Biochemist: The target is a eukaryotic serine/threonine-protein phosphatase: MDMLDVNVDSIIERLLEVRGTRPGKQVQLGENEIRYLCLTAREICMSQPILLDLEAPIKICGDIHGQYYDLLRLFEYGGFPPESNYLFMGDYVDRGKQSLETICLLLAYKIKYPENFFILRGNHECASINRIYGFYDECKRRYNIKLWKTFTDCFNCLPIAALVDEKIFYP

The starting design is a 77-residue minibinder: MVVKLPKKDIDLVKRVAKNFKHDKGRERVNRYIDYFIQIKASDAEILIDPITGKKVSRKEAKEYLKRMEKEVDEIEQ

Predicted structure:
Amino acid sequence: MDMLDVNVDSIIERLLEVRGTRPGKQVQLGENEIRYLCLTAREICMSQPILLDLEAPIKICGDIHGQYYDLLRLFEYGGFPPESNYLFMGDYVDRGKQSLETICLLLAYKIKYPENFFILRGNHECASINRIYGFYDECKRRYNIKLWKTFTDCFNCLPIAALVDEKIFYP
Amino acid sequence: MVVKLPKKDIDLVKRVAKNFKHDKGRERVNRYIDYFIQIKASDAEILIDPITGKKVSRKEAKEYLKRMEKEVDEIEQ
């Protein structure tokens, strides 16, 4: 199967290769590689508790909305996984121009570091919302609608809340 | 958003979450947690369903919470 040849380290390397270049440079992954990221991250989230119960220290990160180069800067300052543990608070897609690079890097890190990297479901990880605010159109233009539905299946399996030090973090 | 809840409420959410299997239970538990947090965090009369993105009344959300909690009671019986 095509997915048996997918190498998540190669995906991360290519996604990070644009560090230090002019913002806007794209990373065009293979469609099978993106499908692998979606299916594999989905399975990991399904194997983990529905309500995350996480321990400090952990860096808690807000909206990104397709601002891929902001995500790269965030990791530069906070440490690239697994140097730091991360909890992302949803809203990875829509509005910005590089939702695909953004979500693919986050999924790749979830696959590689499943106990050090956590992603919650925001309101933009919902088909009815991201059909309208950019992500669907980005998927259609750069790939196809079937891939957008594959992302939707993955997003449906993301947790919506995490406990950290007896506080509930909720997008 | 960060929501600090009494230990009683945190324990209830944990209890509900652990009693459902991931595949078909995940969506139901995510809806439960979302409604629970929205109801505890504000007095809003209109909530947003986290799965569909559609509006749900506060009353409907409370009824959902009660049904899930009743189901957990039956499972643990």

Where do they meet?

Structural biologist: The binder's first strand pairs with the target's backbone at Ile168 and Tyr170. Two binder helices cover a hydrophobic patch that includes target Ile50, Leu51, Ile160 and Leu163. All structures and binding effects here are computed from a model's assessment of the interface, not measured. Each variant is compared with the template, the best binder so far.

Biochemist: What do p.His22Gly and p.Asp73Glu do together?

Structural biologist: Predicted binding is about the same. Neither original residue holds the target steadily. Gly22 only grazes target Met46, and binder Glu73 makes no lasting contact. Binder Arg26 gains a hydrogen bond to the target's Gln48 backbone, while binder Asp23 leaves Met46.

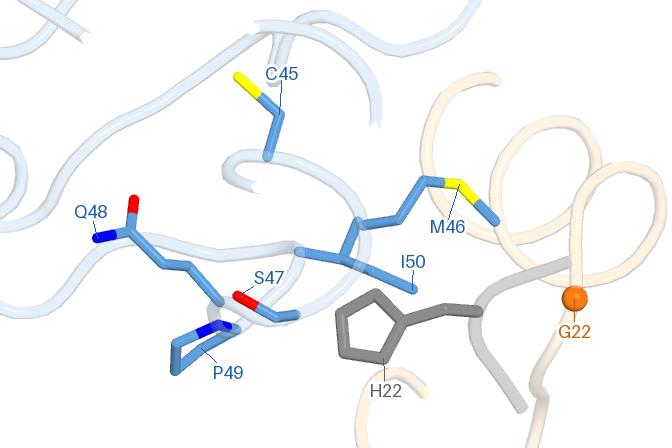
The p.His22Gly site beside target Cys45 through Ile50, with the old side chain gray, the new residue orange and the target blue. Here and below, any dashes link polar atoms that lie close in one sampled model; the text follows the consensus of the predictions, so the two can differ.

Biochemist: And p.Ile37Pro, in the second helix?

Structural biologist: It is predicted to weaken binding. Ile37 rests against target Ile168 and Tyr170, and proline holds neither. Lacking a backbone amide hydrogen, proline may also disturb the helix, along which several contacts shift.

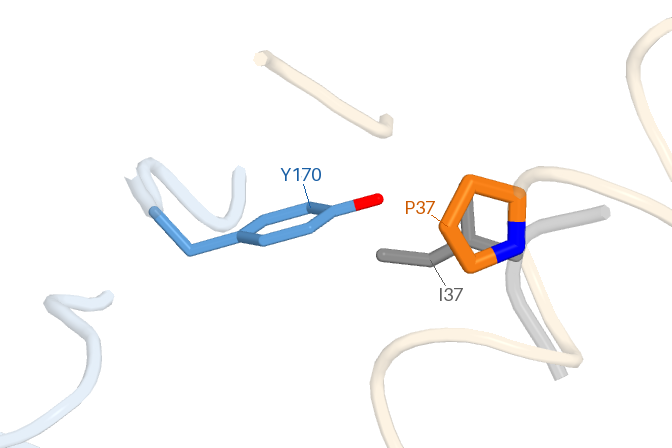
The p.Ile37Pro mutation near target Tyr170, with the old binder overlaid on the new pose.

Biochemist: What about p.Leu5Met, just after the strand?

Structural biologist: The modelled interaction hardly changes. Both side chains lie against target Ile168, so a similarly sized hydrophobic residue seems to serve equally well.

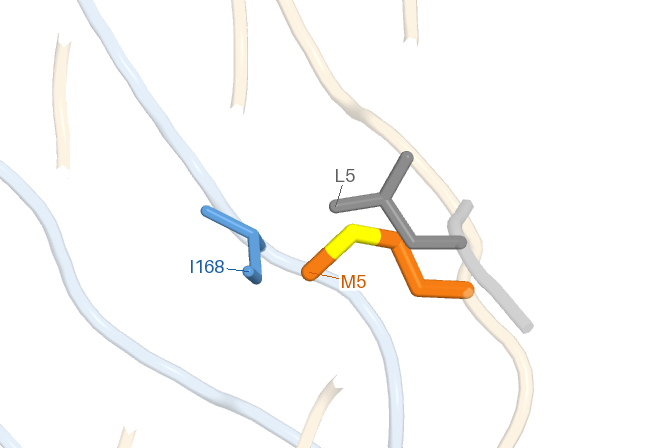
The p.Leu5Met mutation beside target Ile168.

Biochemist: How does p.His22Ser fare?

Structural biologist: Predicted binding stays level. Neither residue at this loop position engages the target steadily. Binder Asp23 and Ile33 lose contact with target Met46 and Leu51, respectively, at no apparent cost.

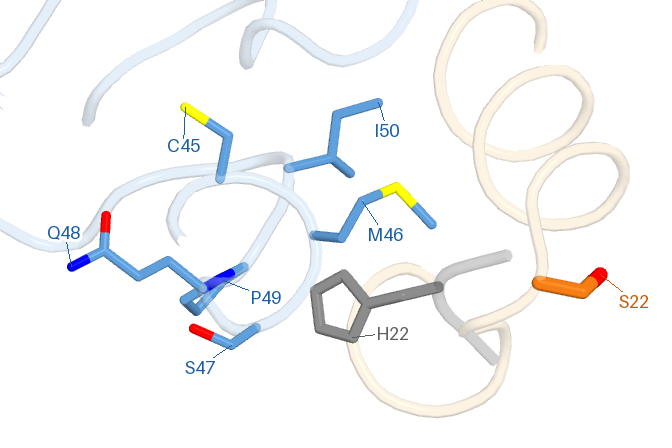
The p.His22Ser mutation with target Cys45 through Ile50.

Biochemist: And an acid there, p.His22Asp?

Structural biologist: It leaves predicted binding much as it is. Aspartate, like histidine, finds no stable partner on the target.

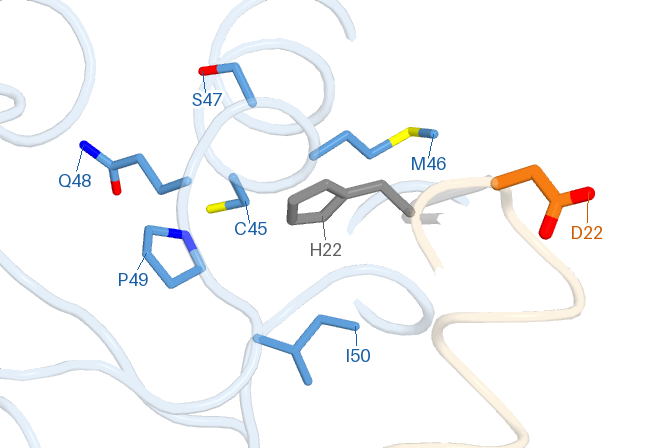
The p.His22Asp mutation with target Cys45 through Ile50.

Biochemist: What does reversing a charge with p.Asp23Arg do?

Structural biologist: The modelled interaction is about as strong as before. Asp23, in the second helix, touches target Met46, whereas arginine sits near target Arg42. Those like charges could repel, but no clear penalty appears.

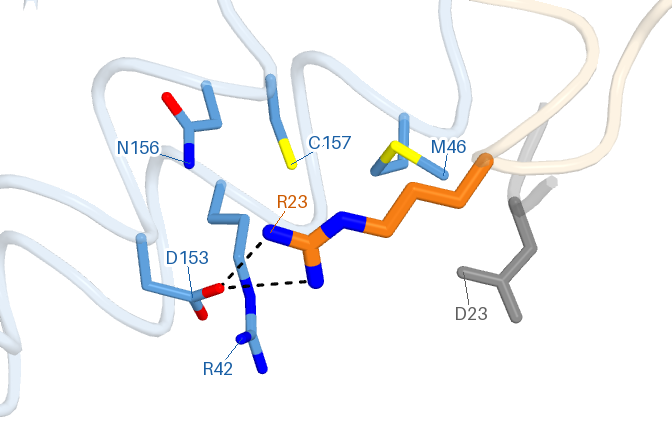
The p.Asp23Arg mutation among target Arg42, Met46, Asp153, Asn156 and Cys157.

Biochemist: How about p.Ala17Ser with p.Arg26His?

Structural biologist: Together they have little effect on predicted binding. Serine, like alanine, only brushes target Leu51. His26 loses arginine's hydrogen bond to the target's Cys45 backbone, but still meets target Ile50 and Cys157 and bonds to the latter's backbone, which may suffice.

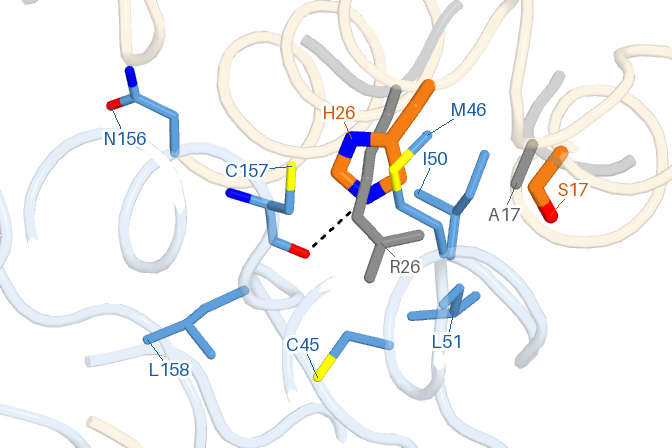
The p.Arg26His and p.Ala17Ser mutations, with target residues including Cys45, Ile50, Leu51 and Cys157.

Biochemist: What happens with p.Ile10Arg, in the first helix?

Structural biologist: Predicted binding is stronger, and this variant becomes the template. Arginine keeps isoleucine's contacts with target Leu163 and Glu166. The gains are nearby: binder Lys4 forms a salt bridge with Glu166, and binder Leu5 pairs with its backbone. A long chain with a positive tip plausibly suits this boundary between hydrophobic and acidic surface. That seems to outweigh losing the links from binder Asp23 and Arg26 to target Met46 and Cys45.

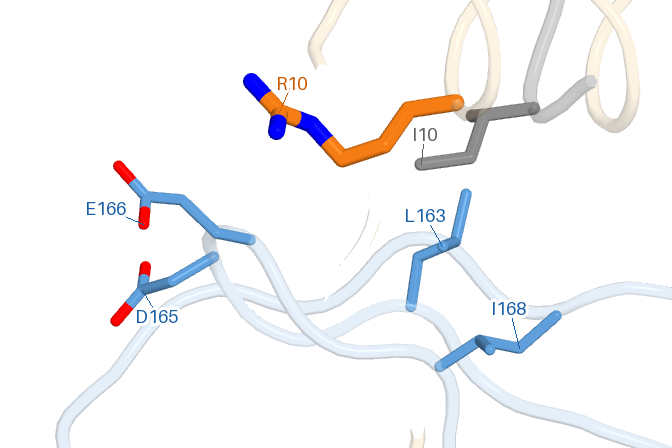
The p.Ile10Arg mutation with target Leu163, Asp165, Glu166 and Ile168.

Biochemist: And p.Lys4Arg combined with p.Ala17Leu?

Structural biologist: The pair is predicted to diminish binding. Arg4 retains the salt bridge to target Glu166 but loses lysine's close packing there and approaches the positive target Lys167. Leu17 touches target Leu51, as alanine does in this template, while binder Val13 loses that contact. Repulsion or crowding could be responsible, and neither mutation can be singled out.

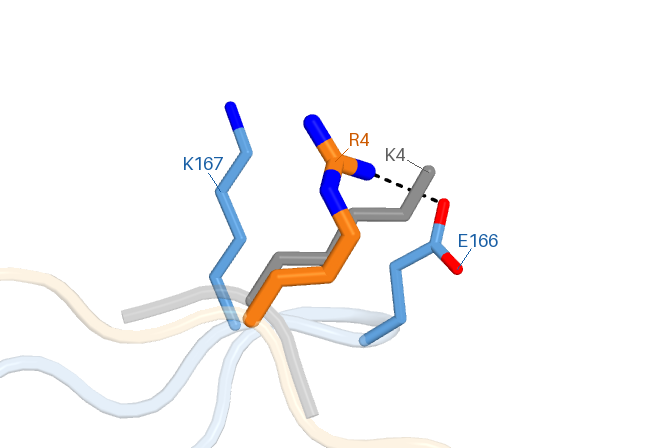
The p.Lys4Arg mutation beside target Glu166 and Lys167.

Biochemist: What does p.Ile37Val give?

Structural biologist: The modelled interaction gets stronger, so Val37 joins the template. Valine keeps the contact with target Ile168 but, in this model, not Tyr170. Binder Arg26 also loses its bond to the target's Cys157 backbone and nears target Arg121. These contacts don't explain the gain.

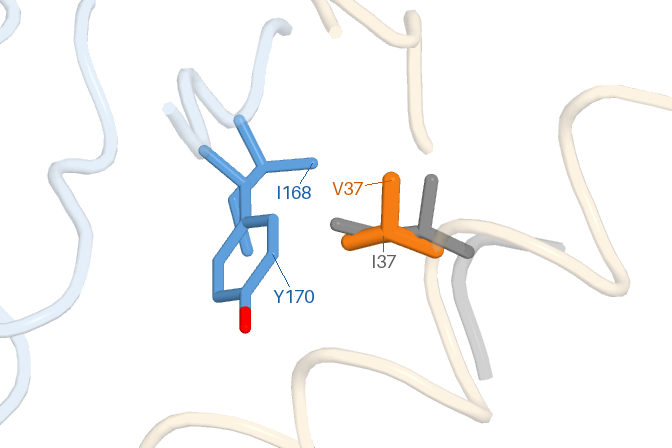
The p.Ile37Val mutation with target Ile168 and Tyr170.

Biochemist: What about p.His22Gly together with p.Asp34Ser?

Structural biologist: This variant is predicted to boost binding, and both mutations are carried forward. In the outgoing template, His22 touches target Met46 and Ile50 and bonds to the target backbone at Cys45, Gln48 and Cys157. Glycine gives all that up. Ser34 stays against target Tyr170 without aspartate's hydrogen bond. Meanwhile, binder Arg26 leaves target Arg121, settles on Ile50 and swaps a bond to the target's Asn156 backbone for one to Cys157. That repositioning may be the benefit, but neither mutation is tested alone.

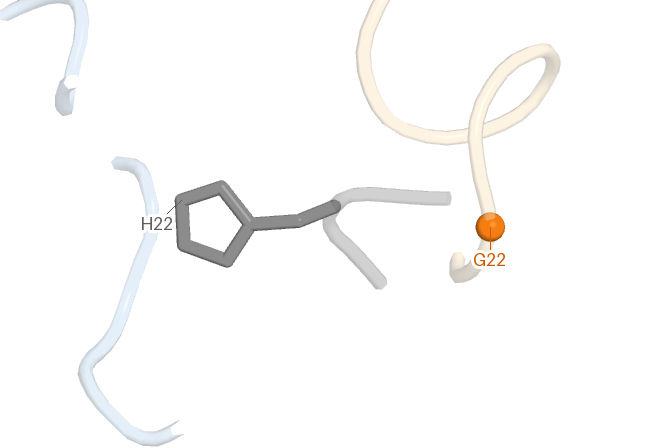
The p.His22Gly site, with the old binder overlaid on the new pose and no target residue near enough to draw.

Biochemist: How does p.Asn30His compare?

Structural biologist: Predicted binding is essentially unchanged. From the middle of the second helix, both residues touch target Ile160 and hydrogen-bond to target Tyr170. Histidine also leans on that tyrosine and binder Ser34 bonds to it, but binder Ile33 loses it, so the changes may cancel.

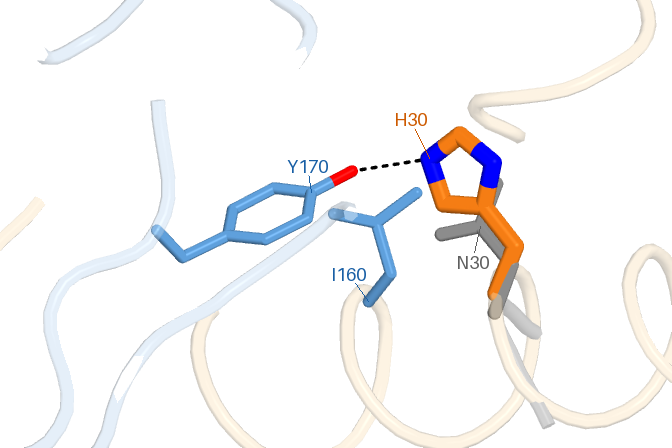
The p.Asn30His mutation with target Ile160 and Tyr170.

Biochemist: And p.Leu5Tyr?

Structural biologist: Predicted binding is far weaker. Tyrosine keeps leucine's backbone bond to target Glu166 and contact with target Ile168, and also reaches target Lys167. However, binder Met1 and Val3 lose their backbone hydrogen bonds to target Tyr170 and Ile168. The bulky ring probably pries the paired strands apart.

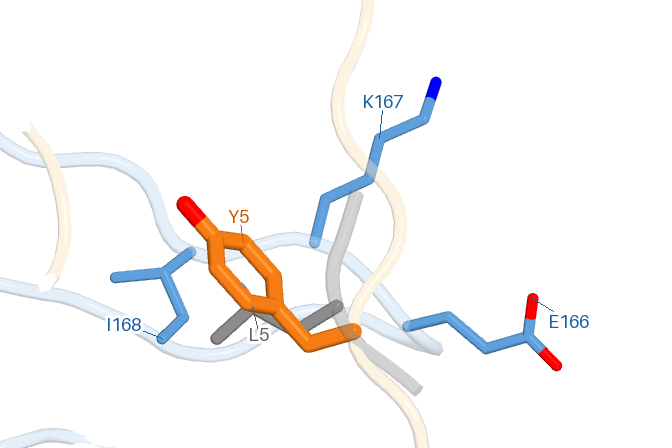
The p.Leu5Tyr mutation beside target Glu166, Lys167 and Ile168.

Biochemist: What comes of p.Pro6Ser with p.Val13Met?

Structural biologist: The modelled interaction holds steady. Neither proline nor serine in the loop has a lasting target contact. Met13 trades valine's contact with target Leu51 for target Ile168, one hydrophobic partner for another.

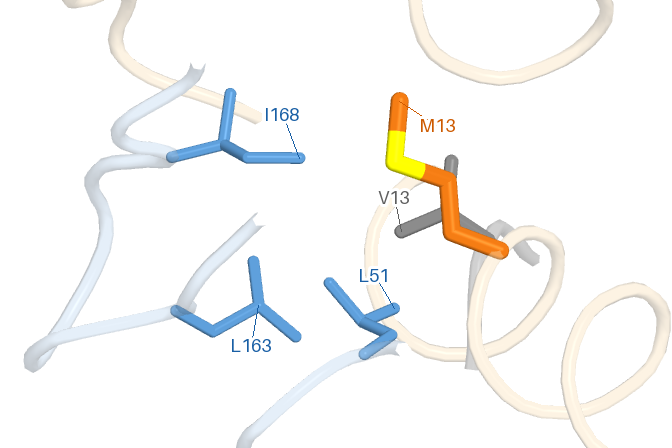
The p.Val13Met mutation among target Leu51, Leu163 and Ile168.

Biochemist: What about p.Asn30Asp?

Structural biologist: No real change in binding is predicted. Aspartate has nearly asparagine's shape and preserves both the contact with target Ile160 and the hydrogen bond to target Tyr170.

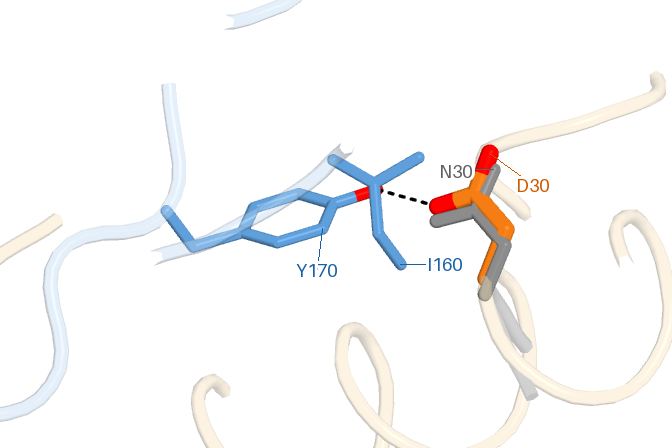
The p.Asn30Asp mutation with target Ile160 and Tyr170.

Biochemist: And p.Ala17Lys, in the first helix?

Structural biologist: The modelled interaction gets much weaker. Alanine sits against target Leu51, while lysine also bonds to its backbone and reaches target Pro49. Yet binder Arg26 shifts onto target Met46, losing its packing against target Cys157 and its bond to the target's Leu158 backbone. A long, charged side chain may fit poorly on this hydrophobic spot and unsettle the neighbouring helix.

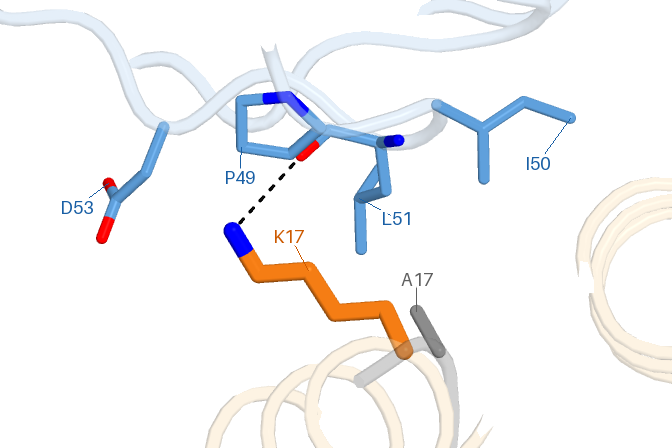
The p.Ala17Lys mutation with target Pro49, Ile50, Leu51 and Asp53.

Biochemist: Which design ranks best overall?

Structural biologist: The one carrying p.Ile10Arg, p.His22Gly, p.Asp34Ser and p.Ile37Val, with predicted binding far stronger than the starting design's: MVVKLPKKDRDLVKRVAKNFKGDKGRERVNRYISYFVQIKASDAEILIDPITGKKVSRKEAKEYLKRMEKEVDEIEQ

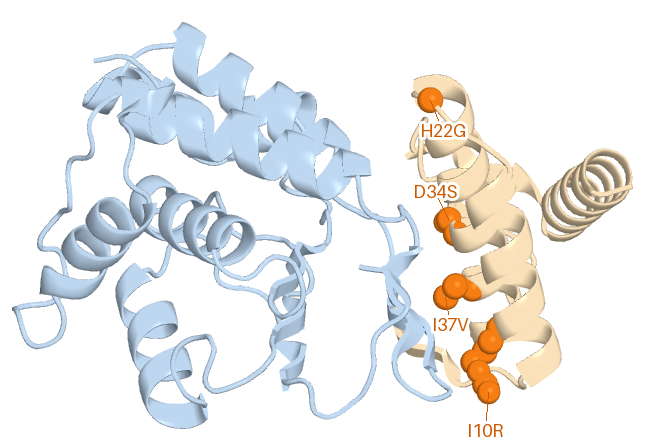
The whole final complex, with the target pale blue, the binder pale orange and side chains that differ from the start as orange spheres.

Biochemist: So what does this target want from a binder?

Structural biologist: The predictions favor intact backbone pairing from binder Met1, Val3 and Leu5 to target Tyr170, Ile168 and Glu166, with leucine or methionine at position 5. Positive side chains suit the acidic edge, with binder Lys4 and Arg10 at target Glu166, and binder Lys14 at target Asp53.

Binder Val13, Ala17, Val29, Ile33 and Val37 cover the hydrophobic patch, with a small residue apparently preferred at 17 and valine over isoleucine at 37. Binder position 26 suits a hydrogen-bond donor that reaches the target's Cys157 backbone, and position 30 accepts asparagine, histidine or aspartate as a partner for target Tyr170. Binder Gly22 and Ser34 are favored as a pair.

The predictions argue against proline at binder position 37, tyrosine at 5, lysine at 17, and Arg4 combined with Leu17. Extra local contacts seem a poor trade when they come at the expense of the strand pairing or the seating of binder Arg26.